A nanobody against the Cryptococcus dynein light chain

The target is a dynein light chain from Cryptococcus, a small subunit of the dynein motor complex. The binding site combines its flexible-looking N-terminal stretch, a loop rich in proline and phenylalanine, a helical region and neighbouring strands. The binder is a 118-residue nanobody.

Target sequence: MDLQGRSPSPEQQGVKFPRFGPDGQPLKAVIKNVDMSEEMQQKAVETVFESFDRYDQEKDMAMYVKKQFDRLYGTTWHCVVGKNFGSFVTHESKNFIYFYLGRVAILLWKTT

Starting nanobody: EVQLVESGGGLVQAGGSLRLSCAASGSTLANHIVRWYRQAPGKQRELVASIISFGFLAYVDSVKGRFTISRDNAENTLYLQMNSLKPEDTAVYYCWDSGGGSYDYGYWGQGTQVTVSS

This is the structural model for those sequences.
């Protein structure tokens, strides 16, 4: 039990990525713009779902996703998570994705 | 002080339904990660269902299609609708609230017993 009276959560064996929107219907990524292999696209979607299960603030989700992609694919990745933003970025070839999960937009890209 | 109080458990025949409630005080459940867990005798406590960030839903495979997690923000109450109950659903069911932090720590209710007879 921590000092706020919270207890550690049990190990989450068998926990799955979210698959459903708030209405209970299957949730599917909507790709808006992409220059990335299908394998990396799938990893990006999976990693973002992991961040949603772990964090309730967009900056922490973005940090998690960026750090996971740095580990998997080398530095340097950048990530934005939010609902209403404009963007313009320069990225390395084959290392860019912009997609939605529900109304949440995710921008993920690599530079030098 | 955060308190989570589960209710709605009981004895039910296989194929029946129960609705569990978790009334929260000292914590506002809106926008929190909230979950139902269960623990059967001799087993580890396991996740059943979760409402995560942005209100997305997750379920373990064994309950998908049978159980529905929901939250009423006006009543500050988390629910689990359990349909098509099976004897293997017999467990103590626990409500969990992140308290606005990471999922590594959270607040627990006392639990409510669900017993499904064959």
């Amino acid at each position: 039990m921590d000092l706020q009276g919270r207890s550690p959560s049990p190990e989450q064996q068998g926990v799955k990525f979210p698959r459903f929107g708030p209405d209970g219907q299957p949730l599917k990524a909507v790709i808006k713009n992409v220059d990335m292999s299908e394998e990396m696209q799938q990893k990006a979607v999976e990693t973002v779902f992991e961040s949603f299960d772990r964090y309730d603030q967009e900056k922490d989700m973005a940090m998690y996703v960026k750090k996971q992609f740095d580990r998997l694919y080398g530095t340097t990745w950048h990530c934005v998570v939010g609902k209403n933003f404009g963007s313009f970025v320069t990225h390395e070839s084959k290392n860019f994705i912009y997609f939605y999960l529900g109304r949440v937009a995710i921008l993920l890209w690599k530079t030098t | 002080e955060v308190q989570l109080v589960e209710s709605g458990g009981g004895l039910v025949q296989a194929g029946g339904s129960l609705r569990l409630s978790c009334a929260a005080s000292g914590s506002t459940l809106a926008n929190h990660i909230v979950r139902w867990y269960r623990q059967a005798p001799g087993k580890q406590r396991e996740l059943v269902a979760s409402i995560i960030s942005f209100g997305f839903l997750a379920y373990v495979d064994s309950v998908k299609g049978r159980f529905t997690i929901s939250r009423d923000n006006a009543e500050n109450t988390l629910y689990l609708q359990m349909n098509s109950l099976k004897p293997e659903d017999t467990a103590v069911y626990y409500c969990w609230d992140s308290g606005g932090g990471s999922y590594d720590y959270g607040y627990w209710g006392q639990g409510t017993q669900v017993t499904v007879s064959s």

Residues are numbered sequentially along each chain, not by an antibody scheme. All structures here are models, and every binding outcome is a prediction drawn from them rather than a measurement. Each mutant carries swaps in the nanobody and is compared with the working design, the best found up to that point.

1. F54H and G106L alter CDR2 and CDR3. Phe54 lies against target Phe52, Glu58, Met61, Lys83 and Val104, while Gly106 makes a backbone hydrogen bond with target Ser7. The pair is predicted to disfavor binding strongly. No reliable complex emerges. Histidine may be too polar for this partly greasy pocket, or leucine may crowd the backbone pairing.

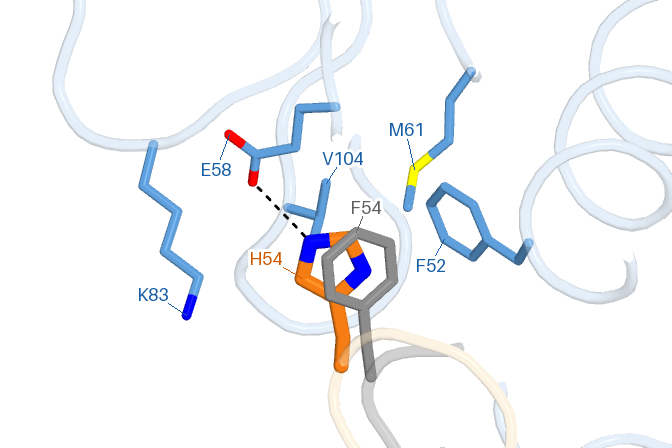
F54H beside target Phe52, Glu58 and Met61, with the old side chain gray, the new one orange and target residues blue. Only one of the repeated predictions is pictured each time, with dashes for its possible hydrogen bonds; the discussion ignores those that don't recur across predictions.

2. S53R accompanies S102D, Y103F and Y105E. Ser53 hydrogen-bonds to the backbone of target Phe52 and Tyr55. In CDR3, Ser102 grazes target Arg54, Tyr103 bonds to it and to Ser9, and Tyr105 covers the target's N-terminal stretch. The predicted outcome is no real change in binding. Arg53 forms a salt bridge with target Glu58, Phe103 touches Ser9, and neither new acid finds a steady partner. Gains and losses may cancel.

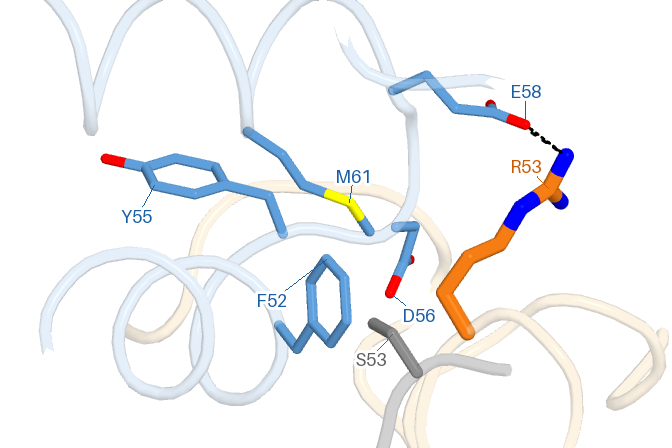
S53R with target Phe52, Glu58 and Met61.

3. F56N, Y59V, Y103W and D104V come together. Phe56 rests on target Pro22, Leu27 and Phe52, and Tyr59 on Phe20; Tyr103 bonds to target Arg54, and Asp104 pairs its backbone with Ser9. The mutant is expected to engage the target far less strongly than the working design. Its placement is uncertain, but removing two rings from hydrophobic contacts is a plausible cause.

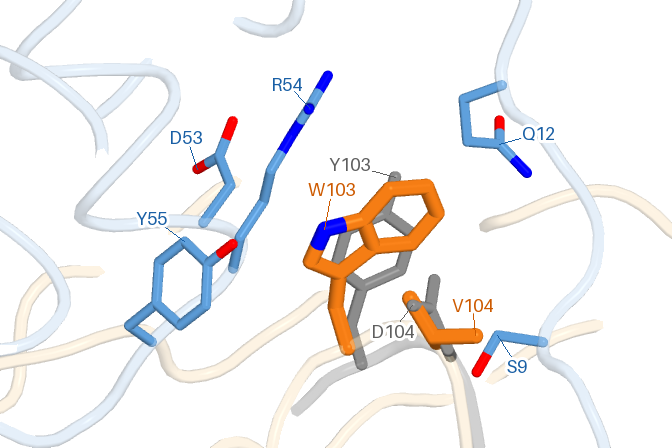
Y103W and D104V near target Ser9, Gln12 and Arg54.

4. G55I and L57V change CDR2, and D104H changes CDR3. Gly55 brushes target Pro22, while Leu57 and Asp104 make backbone bonds with target Phe20 and Ser9, respectively. The binder is now predicted to bind much less readily, and has no dependable pose. Glycine permits backbone angles that isoleucine resists, so the CDR2 turn may be strained, though either other swap could contribute.

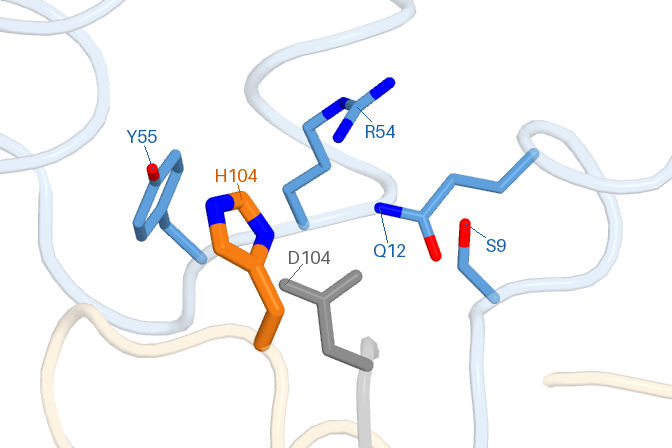
D104H near target Ser9, Gln12 and Arg54.

5. G100L and G101N add side chains to CDR3, where both glycines skim target Asp56 and Gly101 also skims Arg6. Predicted binding is judged equivalent to that of the working design, which is retained. Neither new residue holds a contact, and binder Ser98 loses its bond to target Arg6. These side chains seem to lie outside the interface.

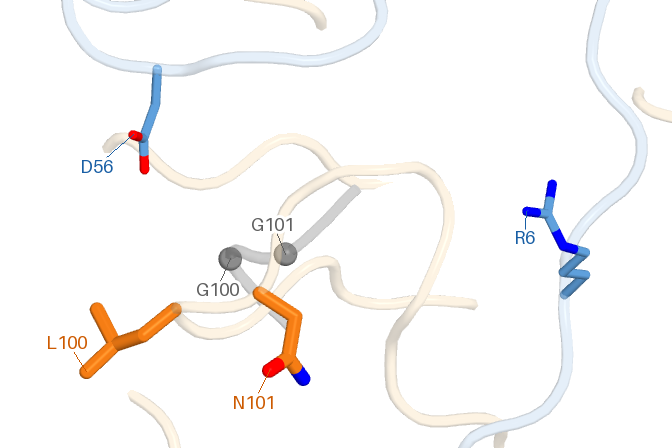
G100L and G101N with target Arg6 and Asp56.

6. G55M and Y59M replace the glycine near target Pro22 and the tyrosine on target Phe20. The computed result for binding is a large loss. The complex cannot be modelled with confidence. Methionine may crowd the turn at position 55, or substitute poorly for a flat ring at 59.

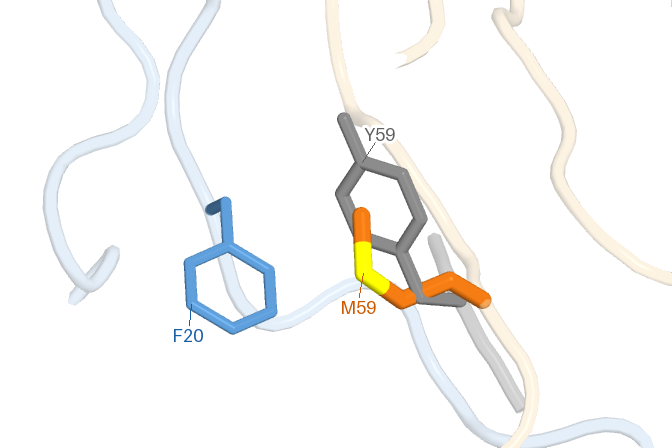
Y59M beside target Phe20, with the mutant laid onto the earlier design's pose.

7. I52E joins G100R and Y103F. Ile52 sits against target Phe52 and Asp53, Gly100 is near target Asp56, and Tyr103 hydrogen-bonds to target Arg54. In the prediction, these swaps strongly disfavor binding and leave the pose unresolved. Since Phe103 was tolerated in mutant 2, a likelier culprit is glutamate placed beside a hydrophobic ring and another acid, although Arg100 cannot be excluded.

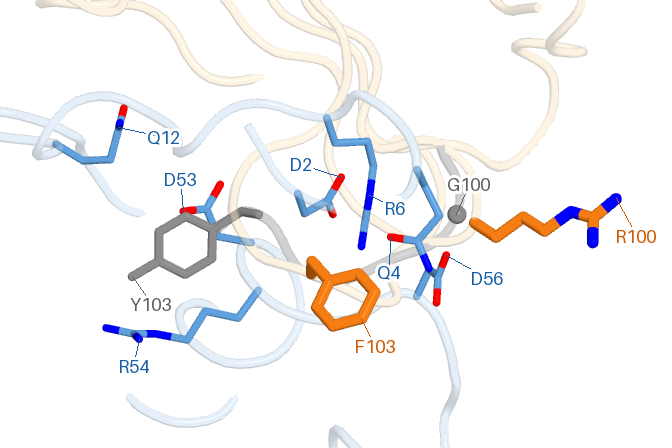
Y103F and G100R near target Arg6, Arg54 and Asp56, with the mutant laid onto the earlier design's pose.

8. I52T, L57N and Y107E introduce polar side chains. Ile52 contacts target Phe52 and Asp53, Leu57 pairs with the backbone of target Phe20, and Tyr107 lies over target Gly5 and Arg6. The expected outcome is a large loss of binding. No trustworthy arrangement is found; reduced hydrophobic surface is a possible reason, but cannot be traced to one position.

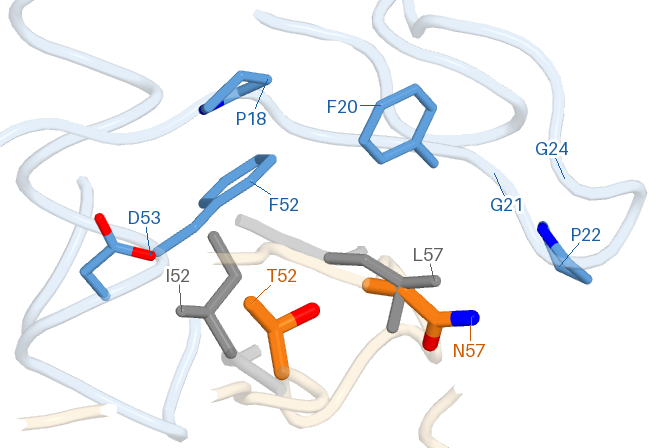
L57N and I52T among target Phe20, Phe52 and Asp53.

9. N31R in CDR1 and A58M in CDR2 replace residues that only graze the target, at Asp56 and Pro18, respectively. The mutant is predicted to engage the target more strongly and becomes the working design. Arg31 remains marginal, whereas Met58 reaches target Phe17 and Arg19. Its long, flexible side chain probably fills space that alanine left empty, though the two swaps are not tested apart.

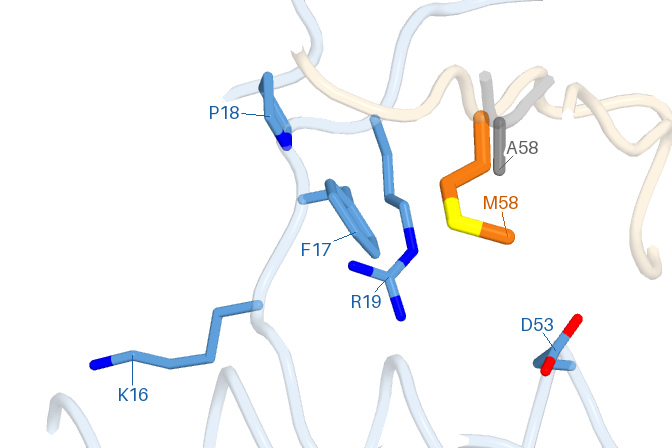
A58M with target Phe17, Pro18 and Arg19.

10. G55F and D104L put hydrophobic groups on the glycine beside target Pro22 and in place of the aspartate paired with target Ser9. With them, the binder is expected to bind far less readily, and no credible pose results. Both positions have appeared only in heavy losses, so either the turn or the CDR3 pairing may be disturbed.

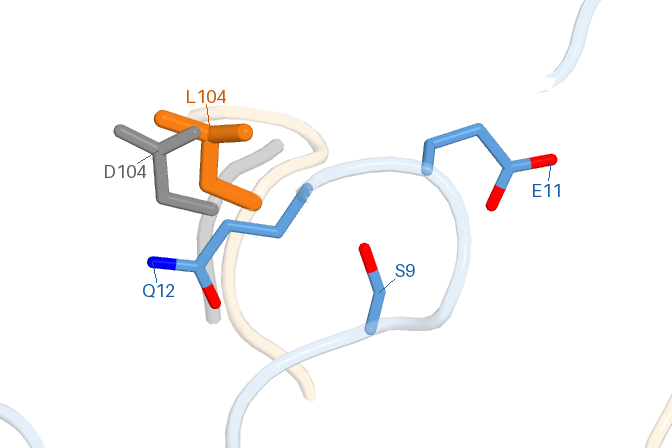
D104L near target Ser9, Glu11 and Gln12.

11. S53R returns with Y103F and Y105D. Ser53 bonds to the backbone of target Phe52 and Tyr55, Tyr103 bonds to target Ser9 and Arg54, and Tyr105 spans the target's N-terminus from Met1 to Pro8. Modelled binding is judged worse. Arg53 again bridges to target Glu58, but Phe103 rests on Arg54 without a hydrogen bond and Asp105 has no steady partner. The salt bridge apparently fails to offset these losses; why the similar mutant 2 breaks even is unclear.

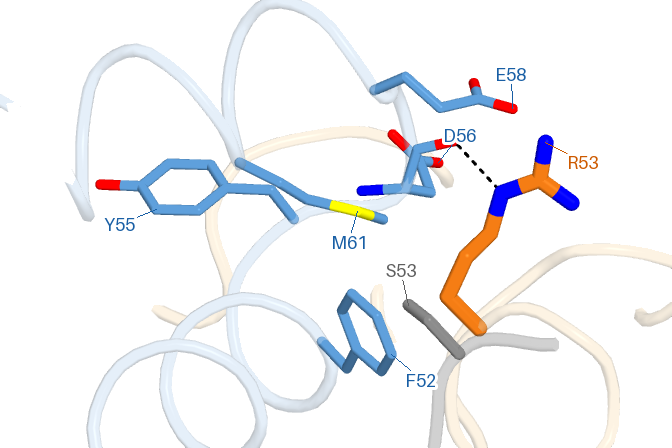
S53R among target Phe52, Asp56, Glu58 and Met61.

12. I52G, S53R and F54Y rebuild CDR2, alongside Y105G. Ile52, Ser53 and Phe54 all contact target Phe52, with Phe54 also reaching Glu58 and Met61; Tyr105 covers the target's N-terminus. The predicted result is a gain in binding, and all four swaps are carried forward. The pose shifts. Tyr54 keeps the pocket contacts and adds a hydrogen bond to target Glu58, while Arg53 and binder residues 98 and 100 bond to target Asp56. Neither new glycine holds a contact. The added polar bonds may explain the gain, and Tyr105 appears dispensable here.

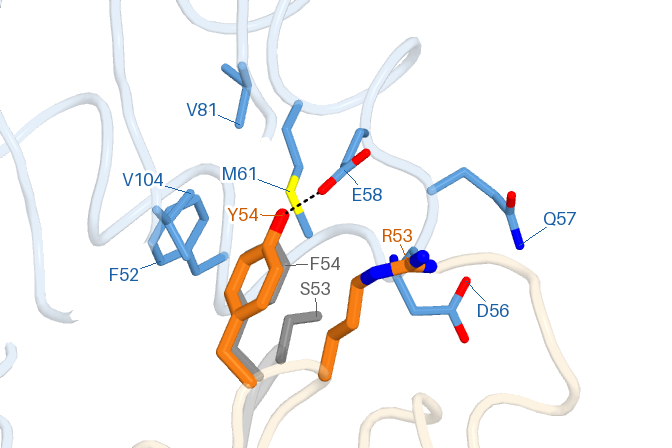
F54Y and S53R with target Phe52, Asp56, Glu58 and Met61.

13. G55N, F56W and G101A each enlarge a residue. Gly55 skims target Phe20 to Pro22, Phe56 nestles among target Pro22, Leu27, Phe52 and Leu101, and Gly101 now bonds through its backbone to target Asp56. The combination is computed to disfavor binding strongly. Asn55 meets Pro22, Trp56 trades Pro22 for target Phe49, and Ala101 loses the bonds to Asp56. The extra bulk may unseat both loops.

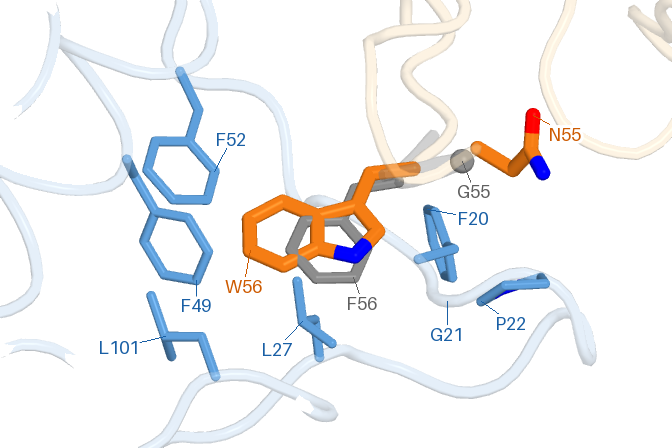
F56W and G55N with target Pro22, Leu27, Phe49 and Phe52.

14. Y54H and Y59R replace the tyrosine bonded to target Glu58 and the one lying on target Phe20. The predicted outcome is a steep loss of binding, without a well-defined complex. As in mutant 1, histidine may fill the pocket poorly, while arginine removes the ring from position 59.

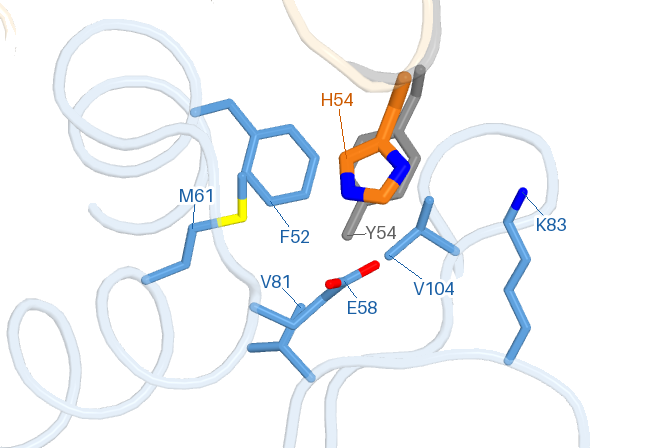
Y54H among target Phe52, Glu58, Met61 and Val104.

15. I33L, Y54F and S102D affect all three CDRs. Ile33 touches target Arg54, Tyr55 and Asp56, Tyr54 bonds to target Glu58, and Ser102 rests on target Tyr55. The mutant is modelled as engaging the target less strongly. Phe54 stays in the pocket but loses the hydrogen bond and the Lys83 contact, Leu33 moves toward target Asp53, and Asp102 disengages. This is consistent with a useful hydroxyl at position 54, without isolating it.

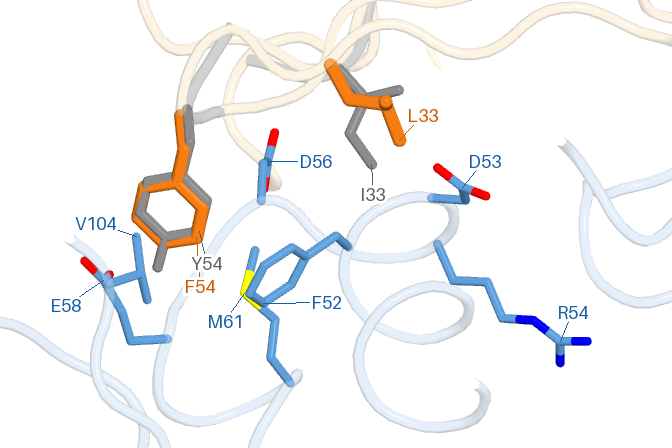
Y54F and I33L with target Phe52, Asp53, Arg54 and Glu58.

16. R31S and Y59N shorten the arginine that grazes target Asp56 and the tyrosine on target Phe20. The binder is now predicted to bind much less readily. Ser31 is as peripheral as its predecessor, whereas Asn59 leaves Phe20 and only brushes target Phe17. The lost ring is the likelier cause, in keeping with every other replacement of Tyr59.

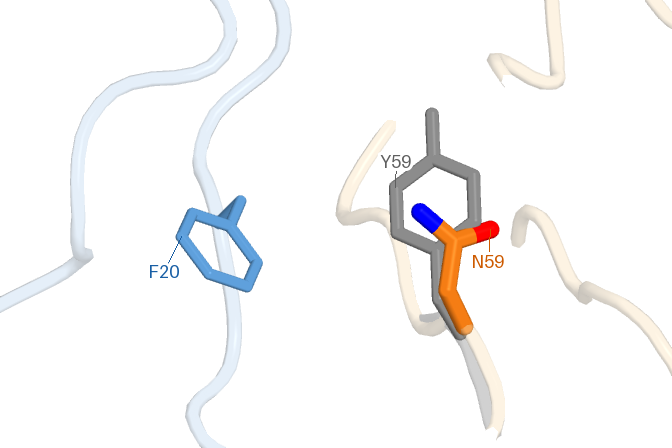
Y59N beside target Phe20.

17. G52I, R53A and L57Y all lie in CDR2. Gly52 has no steady partner, Arg53 contacts target Asp56 and Met61, and Leu57 pairs with the backbone of target Phe20. Predicted binding is judged better, and this mutant becomes the working design. Ile52 meets target Arg19, Phe52 and Asp53, and Ala53 restores the backbone bond to Phe52. Tyr57 keeps its backbone pairing and lays its ring on Phe20. Closer packing around both target phenylalanines probably accounts for the gain.

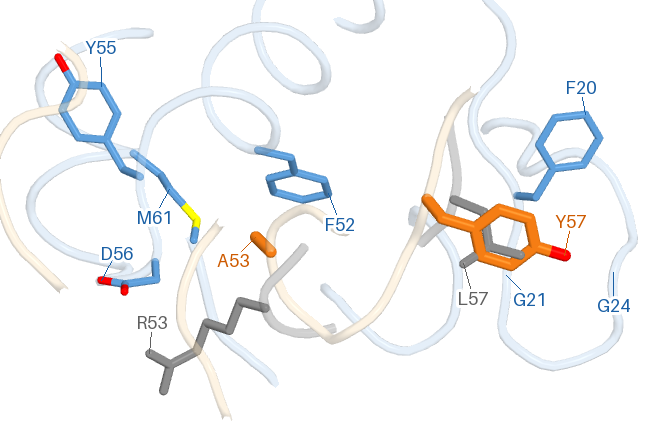
L57Y and R53A with target Phe20, Phe52, Asp56 and Met61.

18. Y54N and F56Y alter neighbouring rings. Tyr54 occupies the pocket by target Glu58, and Phe56 contacts target Gly21, Pro22, Leu27, Phe52 and Val104. The computed result is a large loss of binding. Asn54 hardly reaches the pocket walls, and Tyr56 shifts toward target Phe20, leaving Pro22, Phe52 and Val104. Asparagine is probably too small, and the added hydroxyl may suit the hydrophobic patch poorly.

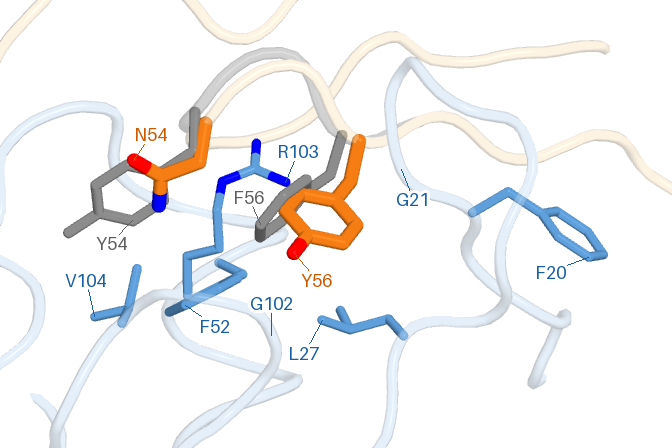
F56Y and Y54N with target Phe20, Leu27, Phe52 and Val104.

The best design overall is mutant 17, which carries N31R, S53A, F54Y, L57Y, A58M and Y105G relative to the start, with Ile52 restored. It is predicted to bind far better than the starting nanobody, through a confidently modelled interface.

Final nanobody: EVQLVESGGGLVQAGGSLRLSCAASGSTLARHIVRWYRQAPGKQRELVASIIAYGFYMYVDSVKGRFTISRDNAENTLYLQMNSLKPEDTAVYYCWDSGGGSYDGGYWGQGTQVTVSS

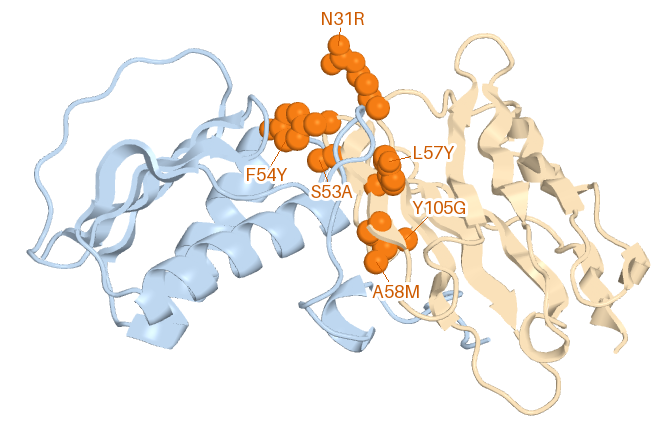
The final complex, with the target pale blue, the binder pale orange and side chains that differ from the start as orange spheres.

The predictions favor an interface carried by CDR2, gripping target Phe52 and the Phe17 to Pro22 loop. Binder position 54 does best with a large ring, preferably tyrosine, which can also bond to target Glu58. Position 56 favors phenylalanine against target Pro22, Leu27 and Phe52. The best design places isoleucine at 52 and alanine at 53 against target Phe52, tyrosine at 57 on Phe20, and methionine at 58 on Phe17 and Arg19. Outside CDR2, Tyr103 bonds to target Arg54 and framework residues meet the target's N-terminal stretch, while Tyr105 can be spared.

The predictions also favor keeping Gly55, Tyr59 and Asp104, since every mutant altering them loses heavily, although the last two make no notable contact in the final model. They argue against histidine or asparagine at 54, replacements for Phe56, polar residues at 52, and valine or asparagine at 57. Acids added at 102 or 105 find no steady partner. Because every mutant combines swaps, these preferences remain inferences about individual positions.